The target is a cold-shock protein from Bacteroidota.

Target sequence: MTGVVFLFNKAKGFGFIIPSNGDKEVFFESTECQPGIDQGDKVSFYICKENNVELAKMIKPLSIDNELPRRRAAGYQ

Starting minibinder: QVEEAIEEIARLTEAAFRNREAARRFLEMIRNMFAAIREEEDEEERRRLEIQLATRLVSFLRRQARNPRDRRIAQRIVQAIFDLIDQQ

The two are predicted to dock like this:
């Protein structure tokens, strides 16, 4: 799934994602995020149901364009 | 005390969004769920209730906040509520 980080309190270690499909906000803990994710970022994630509560896990940045230039440079050597 | 801080957060919500009825409903929702969290002895179930409370708070405040300034205020309010939960 994809969405946007609506709120991220790094000091308290929690946040919420608004899914792109318009579903209700999904709670996440900062331990489920890759480093560098911040409020307002577009992310990929999946929903895990624990004790009848839905949580976002495996939260990764959606943008990866900054890796392509390095691979292109290496590919000609 | 926790209850006094909850009332201050409700007053902040009323002032920020200029909606007294919504702030009263918000306070009632918070007090009911906070009481349930404090009475729950099972750590896993208490965590479930905390996540439910947080989800309802974000949903409510998001509907009240229509501009970037109000959105920042809503985020501060949610953070203050989680500070209270941690003080238990």
């Amino acid at each position: 799934m994809t969405g946007v980080v609506f709120l991220f309190n790094k000091a308290k270690g929690f946040g919420f994602i608004i899914p792109s499909n318009g579903d209700k906000e999904v709670f996440f803990e900062s331990t489920e995020c890759q480093p560098g994710i911040d409020q307002g970022d577009k992310v990929s994630f999946y929903i895990c149901k624990e004790n009848n509560v839905e949580l976002a896990k495996m939260i990764k940045p959606l943008s990866i364009d900054n890796e392509l230039p390095r691979r292109r440079a290496a590919g000609y050597q | 005390q926790v209850e006094e801080a909850i009332e201050e957060i409700a007053r902040l919500t009323e002032a920020a969004f200029r909606n007294r009825e919504a702030a009263r409903r918000f306070l009632e929702m918070i007090r009911n769920m906070f009481a349930a969290i404090r009475e729950e002895e099972d750590e896993e179930e208490r965590r479930r209730l905390e996540i439910q409370l947080a989800t309802r708070l974000v949903s409510f405040l998001r509907r009240q906040a229509r501009n970037p300034r109000d959105r920042r205020i809503a985020q501060r309010i949610v953070q203050a509520i989680f500070d209270l939960i941690d003080q238990q």

All structures and binding outcomes here come from a model, and none has been measured.

Step 1 makes four swaps in the binder: A54L and S59H in helix 3, and Q75H and Q79N in helix 4. A54 rests on target F16, S59 grazes target E25, Q75 hydrogen-bonds to target Q39 and the F6 backbone, and Q79 grazes target N9. The variant's predicted affinity increases greatly, and it becomes the parent sequence. L54 stays on F16, H59 and N79 hydrogen-bond to E25 and N9, and H75 keeps the old bonds while lying against F6, L7 and Q39. Binder D86 loses a salt bridge to target K12. A closer fit probably explains the gain, though no single swap can take the credit.

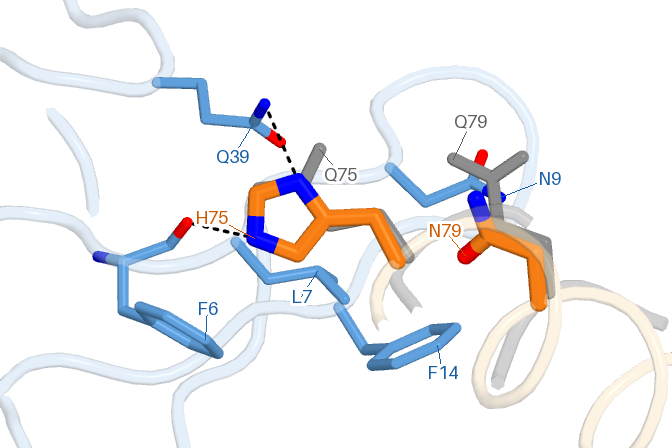
Q75H and Q79N near target F6, L7, N9, F14 and Q39, with old side chains gray, new ones orange and target residues blue. Only one of the repeated predictions is pictured each time, with dashes for its possible hydrogen bonds; the description keeps to bonds found in a majority of the models.

Step 2 tries E44D, R62Y, N79E and F82G. E44 and N79 hydrogen-bond to target N51 and N9, R62 touches target F6 and I18 and forms a salt bridge with E25, and F82 covers target K12 and F14. The variant is predicted to keep about the same affinity, and the parent sequence stays. Y62 retains only F6 and the other swapped positions mostly let go. New contacts, from binder L54 to target F14 and binder H59 to target K24, may compensate.

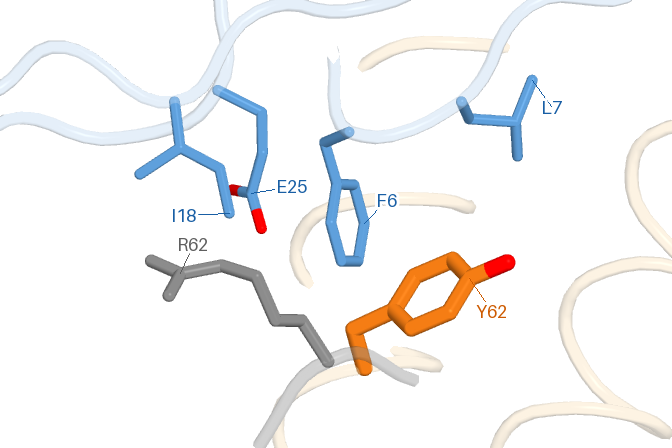
R62Y near target F6, L7, I18 and E25.

Step 3 pairs L54V with H59K, replacing the leucine on target F16 and the histidine bonded to target E25. The pair likely makes a far looser binder in the model and is dropped. No reliable complex emerges, so any reason is a guess: valine may be too short to cover F16.

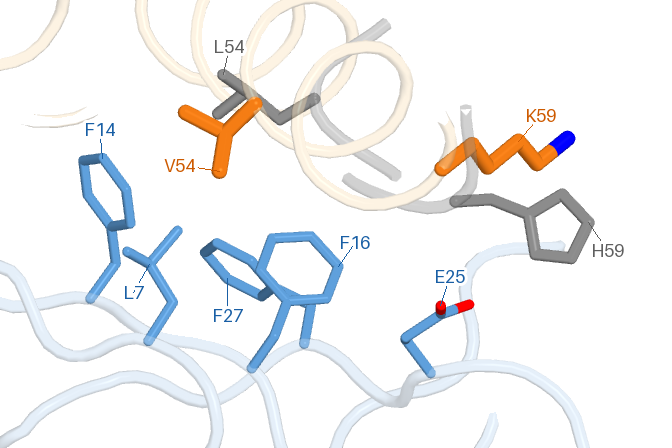
L54V and H59K near target L7, F14, F16, E25 and F27.

Step 4 tries V58L and D83E. V58 sits among target F6, F16 and E25, while D83 forms a salt bridge with target K12. Predicted engagement with the target fades sharply, and the parent sequence stays. Both new residues keep the old partners, so the contacts explain little. Leucine may crowd a space that suits valine.

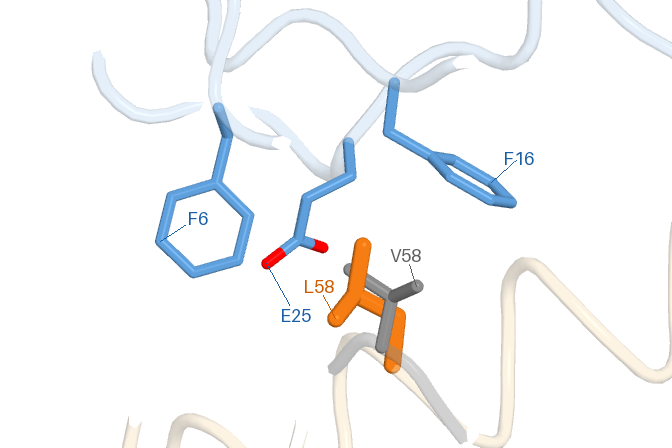
V58L near target F6, F16 and E25.

Step 5 combines I51M, V58L, R62H and H75S. I51 lies on target F27 and V53, and V58, R62 and H75 surround target F6. These changes greatly decrease the binder's computed affinity and are discarded. The model cannot place the variant with confidence, perhaps because so much of the surface facing the target's aromatic rings changes at once.

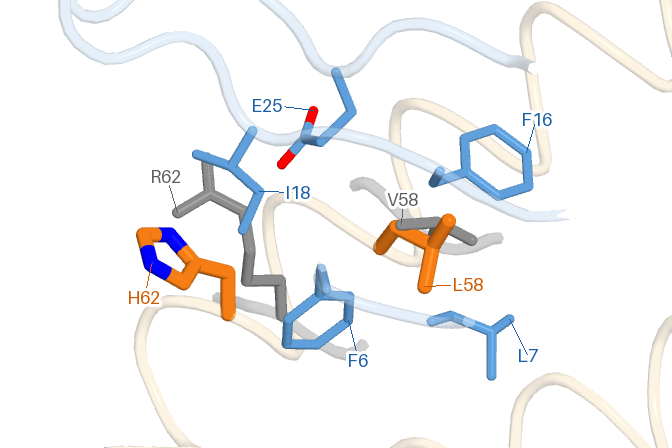
V58L and R62H near target F6, L7, F16, I18 and E25.

Step 6 tries L54V, V58I, V78A and D86E. L54 and V58 share target F16, V78 touches target L7 and F14, and D86 has no lasting partner. Against the parent sequence, the computed outcome is strongly negative for binding, and nothing is kept. Again the placement is uncertain. Shortening positions 54 and 78 may leave the hydrophobic patch poorly covered.

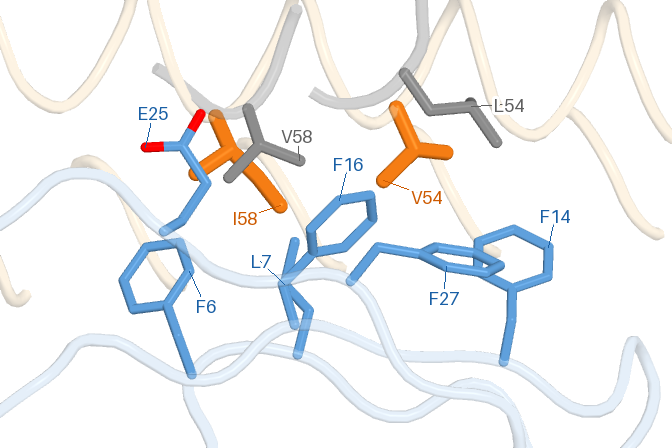
V58I and L54V near target F6, L7, F14, F16, E25 and F27.

Step 7 makes T55V and R62K. T55 touches target F16, and R62 reaches target F6, I18 and E25. The variant's predicted affinity decreases greatly, so the parent sequence stands. These contacts survive, salt bridge included, although binder H75 loses its hydrogen bond to target Q39. That hardly accounts for so large a drop.

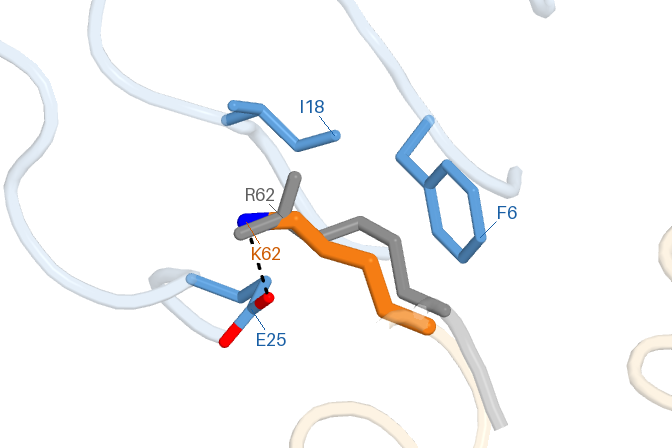
R62K near target F6, I18 and E25.

Step 8 tries H75M and V78I. H75 bonds to target Q39 and the F6 backbone, and V78 rests on target L7 and F14. The variant is expected to lose affinity and is set aside. M75 touches only F6, and I78 merely brushes L7. Methionine cannot replace histidine's hydrogen bonding, a plausible source of the loss.

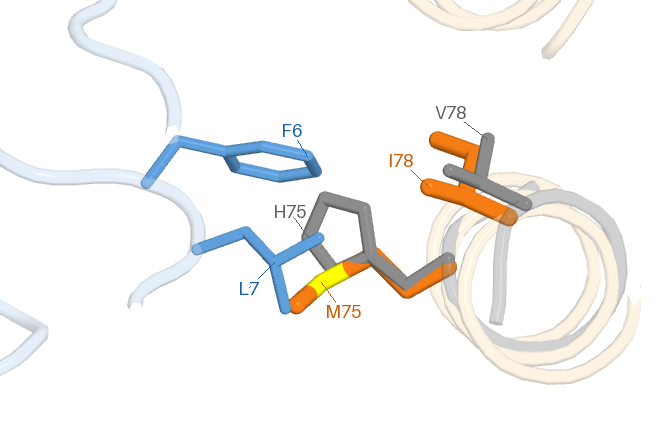
H75M and V78I near target F6 and L7, with the old binder laid onto the new pose.

Step 9 pairs R62V with F82Y. R62 spans target F6, I18 and E25, and F82 lies on target K12 and F14. The pair likely makes a far tighter binder in the model, giving a new parent sequence. V62 keeps the same neighbors without the salt bridge, and Y82 keeps both partners. Elsewhere, binder Q52 reaches target N52 and V53, and binder D86 pairs with K12 again. The E25 salt bridge thus looks dispensable, and a compact nonpolar residue may sit better beside F6, but either swap could drive the gain.

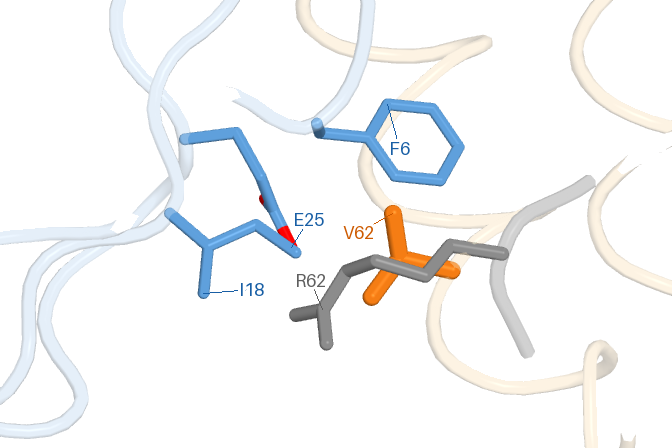
R62V near target F6, I18 and E25.

Step 10 tries R47V, V58I, R71E and N79H. R47 skims target F27, V58 and R71 touch target F6, and N79 bonds to target N9. Predicted engagement fades sharply, and the swaps are dropped. The model finds no trustworthy arrangement. Enlarging position 58 is again a suspect, though it is not tested alone.

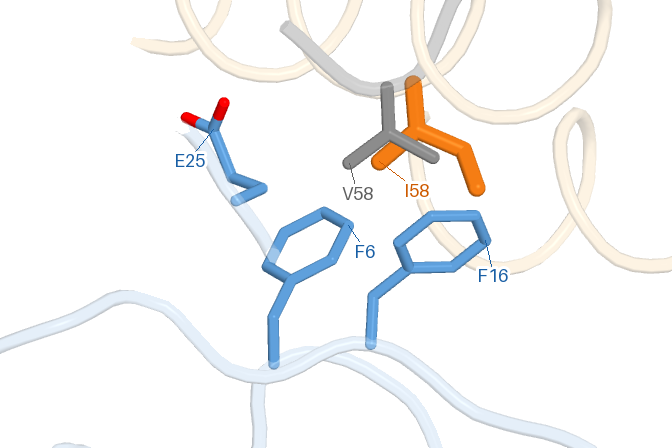
V58I near target F6, F16 and E25, with the variant laid onto the earlier design's pose.

Step 11 makes R48A and A65I. R48, in helix 3, lies against target N51 and V53, while A65, in the following loop, has no stable contact. These changes increase the binder's computed affinity and enter the parent sequence. A48 nearly withdraws from the target, and I65 settles on target F6 as binder R71 leaves it. Covering that ring with a hydrophobic side chain may help, as may removing the long arginine at 48.

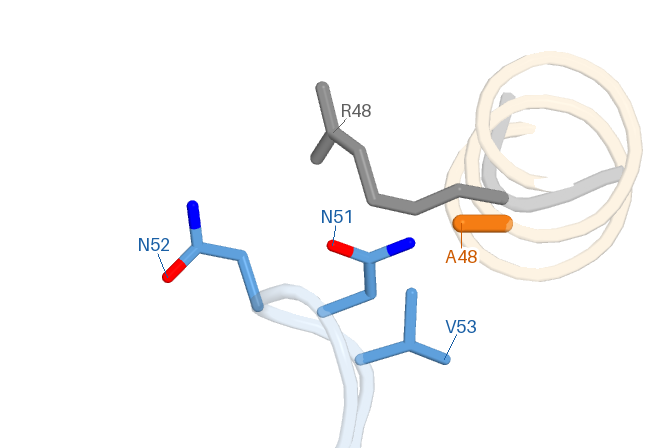
R48A near target N51, N52 and V53.

Step 12 tries Q52L and L54I. Q52 now only grazes target N52 and V53, and L54 rests on target F16. The computed outcome is negative for binding, so the parent sequence stays. L52 gains a firmer contact with V53 and I54 stays on F16, but binder I65 leaves target F6. Isoleucine's branch near the backbone may shift how the helix sits.

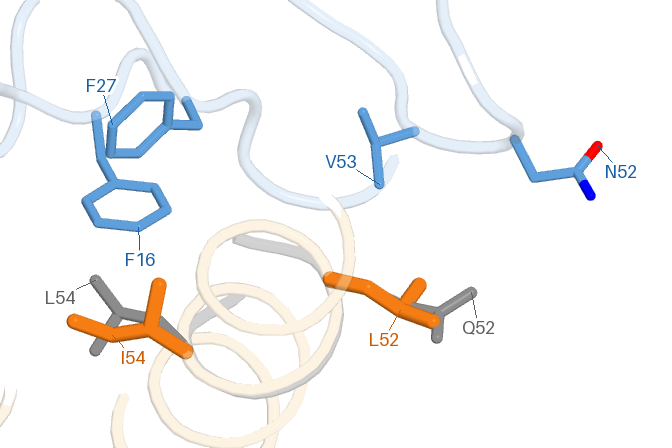
Q52L and L54I near target F16, F27, N52 and V53.

Step 13 combines R47L with L54A. R47 lightly touches target F27 and E29, and L54 covers target F16. The variant's predicted affinity decreases, and it is not kept. L47 finds no partner, A54 scarcely reaches F16, and binder T55 loses that ring too. This suggests that leucine's reach matters at 54.

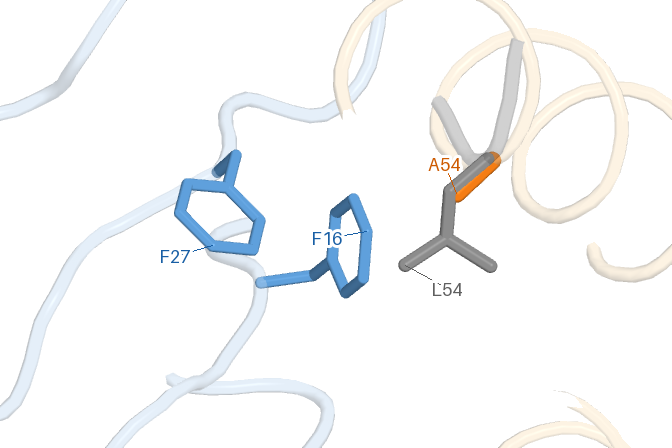
L54A near target F16 and F27.

Step 14 tries I65L and D86N. I65 sits on target F6, and D86 forms a salt bridge with target K12. The variant is predicted to lose affinity, leaving the parent sequence in place. Neither new residue holds a contact. Asparagine lacks the charge to pair with lysine, and leucine's shape may suit the loop less well.

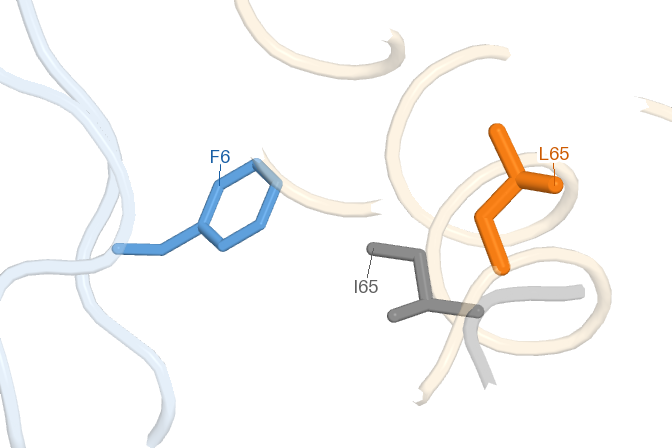
I65L near target F6.

Step 15 makes Q52M and H59K. Q52 brushes target N52 and V53, while H59 lies against target K24 and E25 and bonds to the latter. The pair likely makes a looser binder in the model and is discarded. M52 only skims V53, and K59 makes no salt bridge with E25. Histidine's shape may matter more than a positive charge, which target K24 could repel.

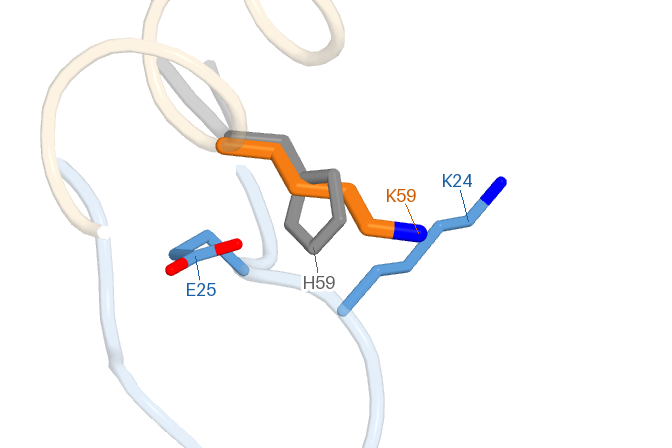
H59K near target K24 and E25.

Step 16 tries V62L and Y82D. V62 touches target F6 and E25, and Y82 covers target K12 and F14. Predicted engagement fades sharply, and the parent sequence stands. Yet L62 adds target I18, and D82 forms a salt bridge with K12. Since glycine at 82 was tolerated in step 2, placing a charge against F14 is a likelier problem than simply losing the ring.

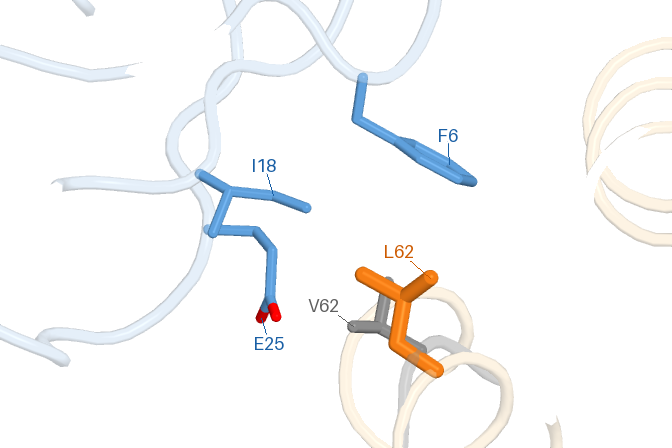
V62L near target F6, I18 and E25.

Step 17 pairs L54E with V62I. L54 lies on target F16, and V62 on target F6 and E25. These changes greatly decrease the binder's computed affinity and are dropped. No dependable complex is predicted. Burying glutamate against phenylalanine would probably be costly, since its charge must give up water.

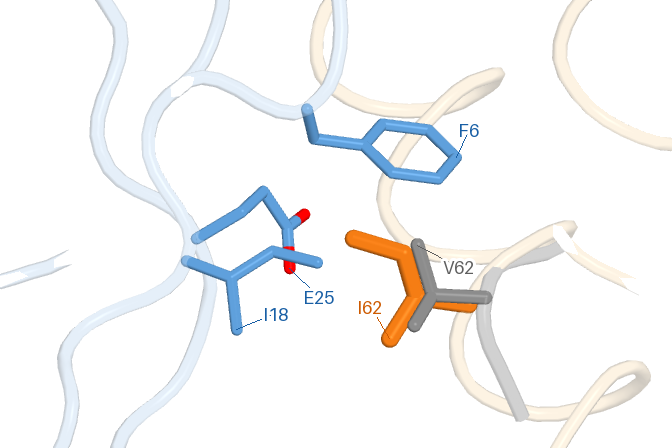
V62I near target F6, I18 and E25.

Step 18 tries E45D and L54K. E45 has no regular partner, and L54 covers target F16. The computed outcome is strongly negative for binding, so the parent sequence stays. D45 remains free, K54 hardly meets F16, and binder I65 and H75 lose target F6 and Q39, respectively. The lysine is the likelier cause, suggesting that neither charge suits position 54.

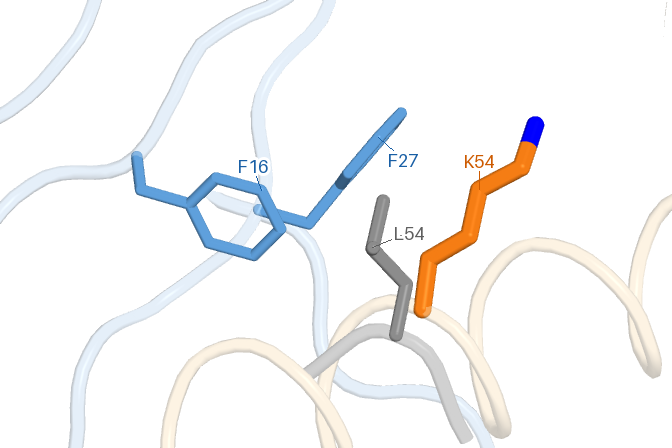
L54K near target F16 and F27.

Step 19 makes A48Y and D86W. A48 just brushes target N51 and V53, and D86 pairs with target K12. The variant's predicted affinity decreases greatly, and it is not kept. Y48 bonds to target E50 and lies against N51 and V53, but W86 finds no partner and binder I65 leaves target F6. The new contacts may come at the cost of a better fit elsewhere.

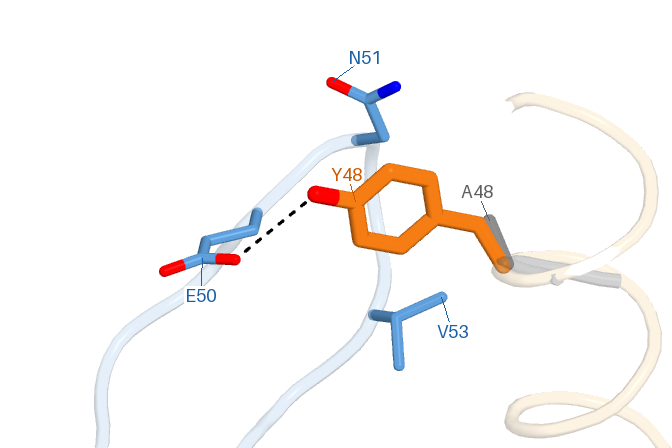
A48Y near target E50, N51 and V53.

The best design is the parent sequence from step 11, carrying A54L, S59H, Q75H, Q79N, R62V, F82Y, R48A and A65I. It is predicted to bind far better than the start, with a confidently modelled interface.

Final sequence: QVEEAIEEIARLTEAAFRNREAARRFLEMIRNMFAAIREEEDEEERRALEIQLLTRLVHFLVRQIRNPRDRRIAHRIVNAIYDLIDQQ

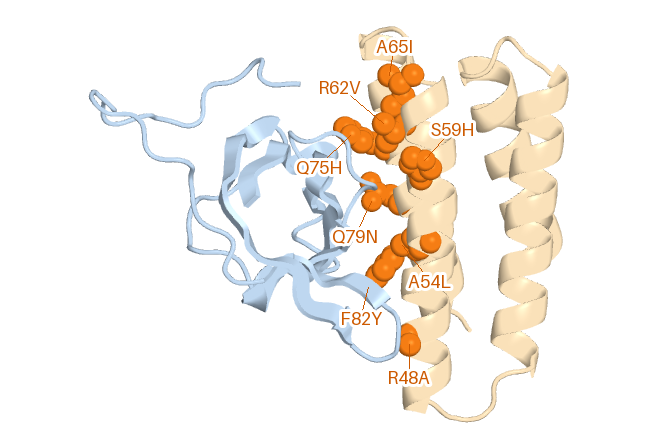
The whole final complex, with the target pale blue, the binder pale orange and side chains that differ from the start as orange spheres.

The predictions favor a binder that covers the aromatic face of the target's strands with closely fitted, mostly nonpolar side chains. Binder I51 lies on target F27, V53 and L55, binder L54 and T55 on target F16, and binder V58, V62 and I65 around target F6. Binder V78 and Y82 cover target F14. Around this patch, the predictions favor specific polar partners: histidine at 59 for target E25, histidine at 75 for target Q39 and the F6 backbone, asparagine at 79 for target N9, and aspartates at 83 and 86 for target K12.

They disfavor replacing leucine at 54, especially with a charged residue, as well as enlarging valine at 58, putting lysine at 59 or aspartate at 82, and removing the hydrogen bonding at 75. Position 48 appears best left small. Because every step changes several residues together, these preferences are inferences, and an added contact or salt bridge does not by itself mean better predicted binding.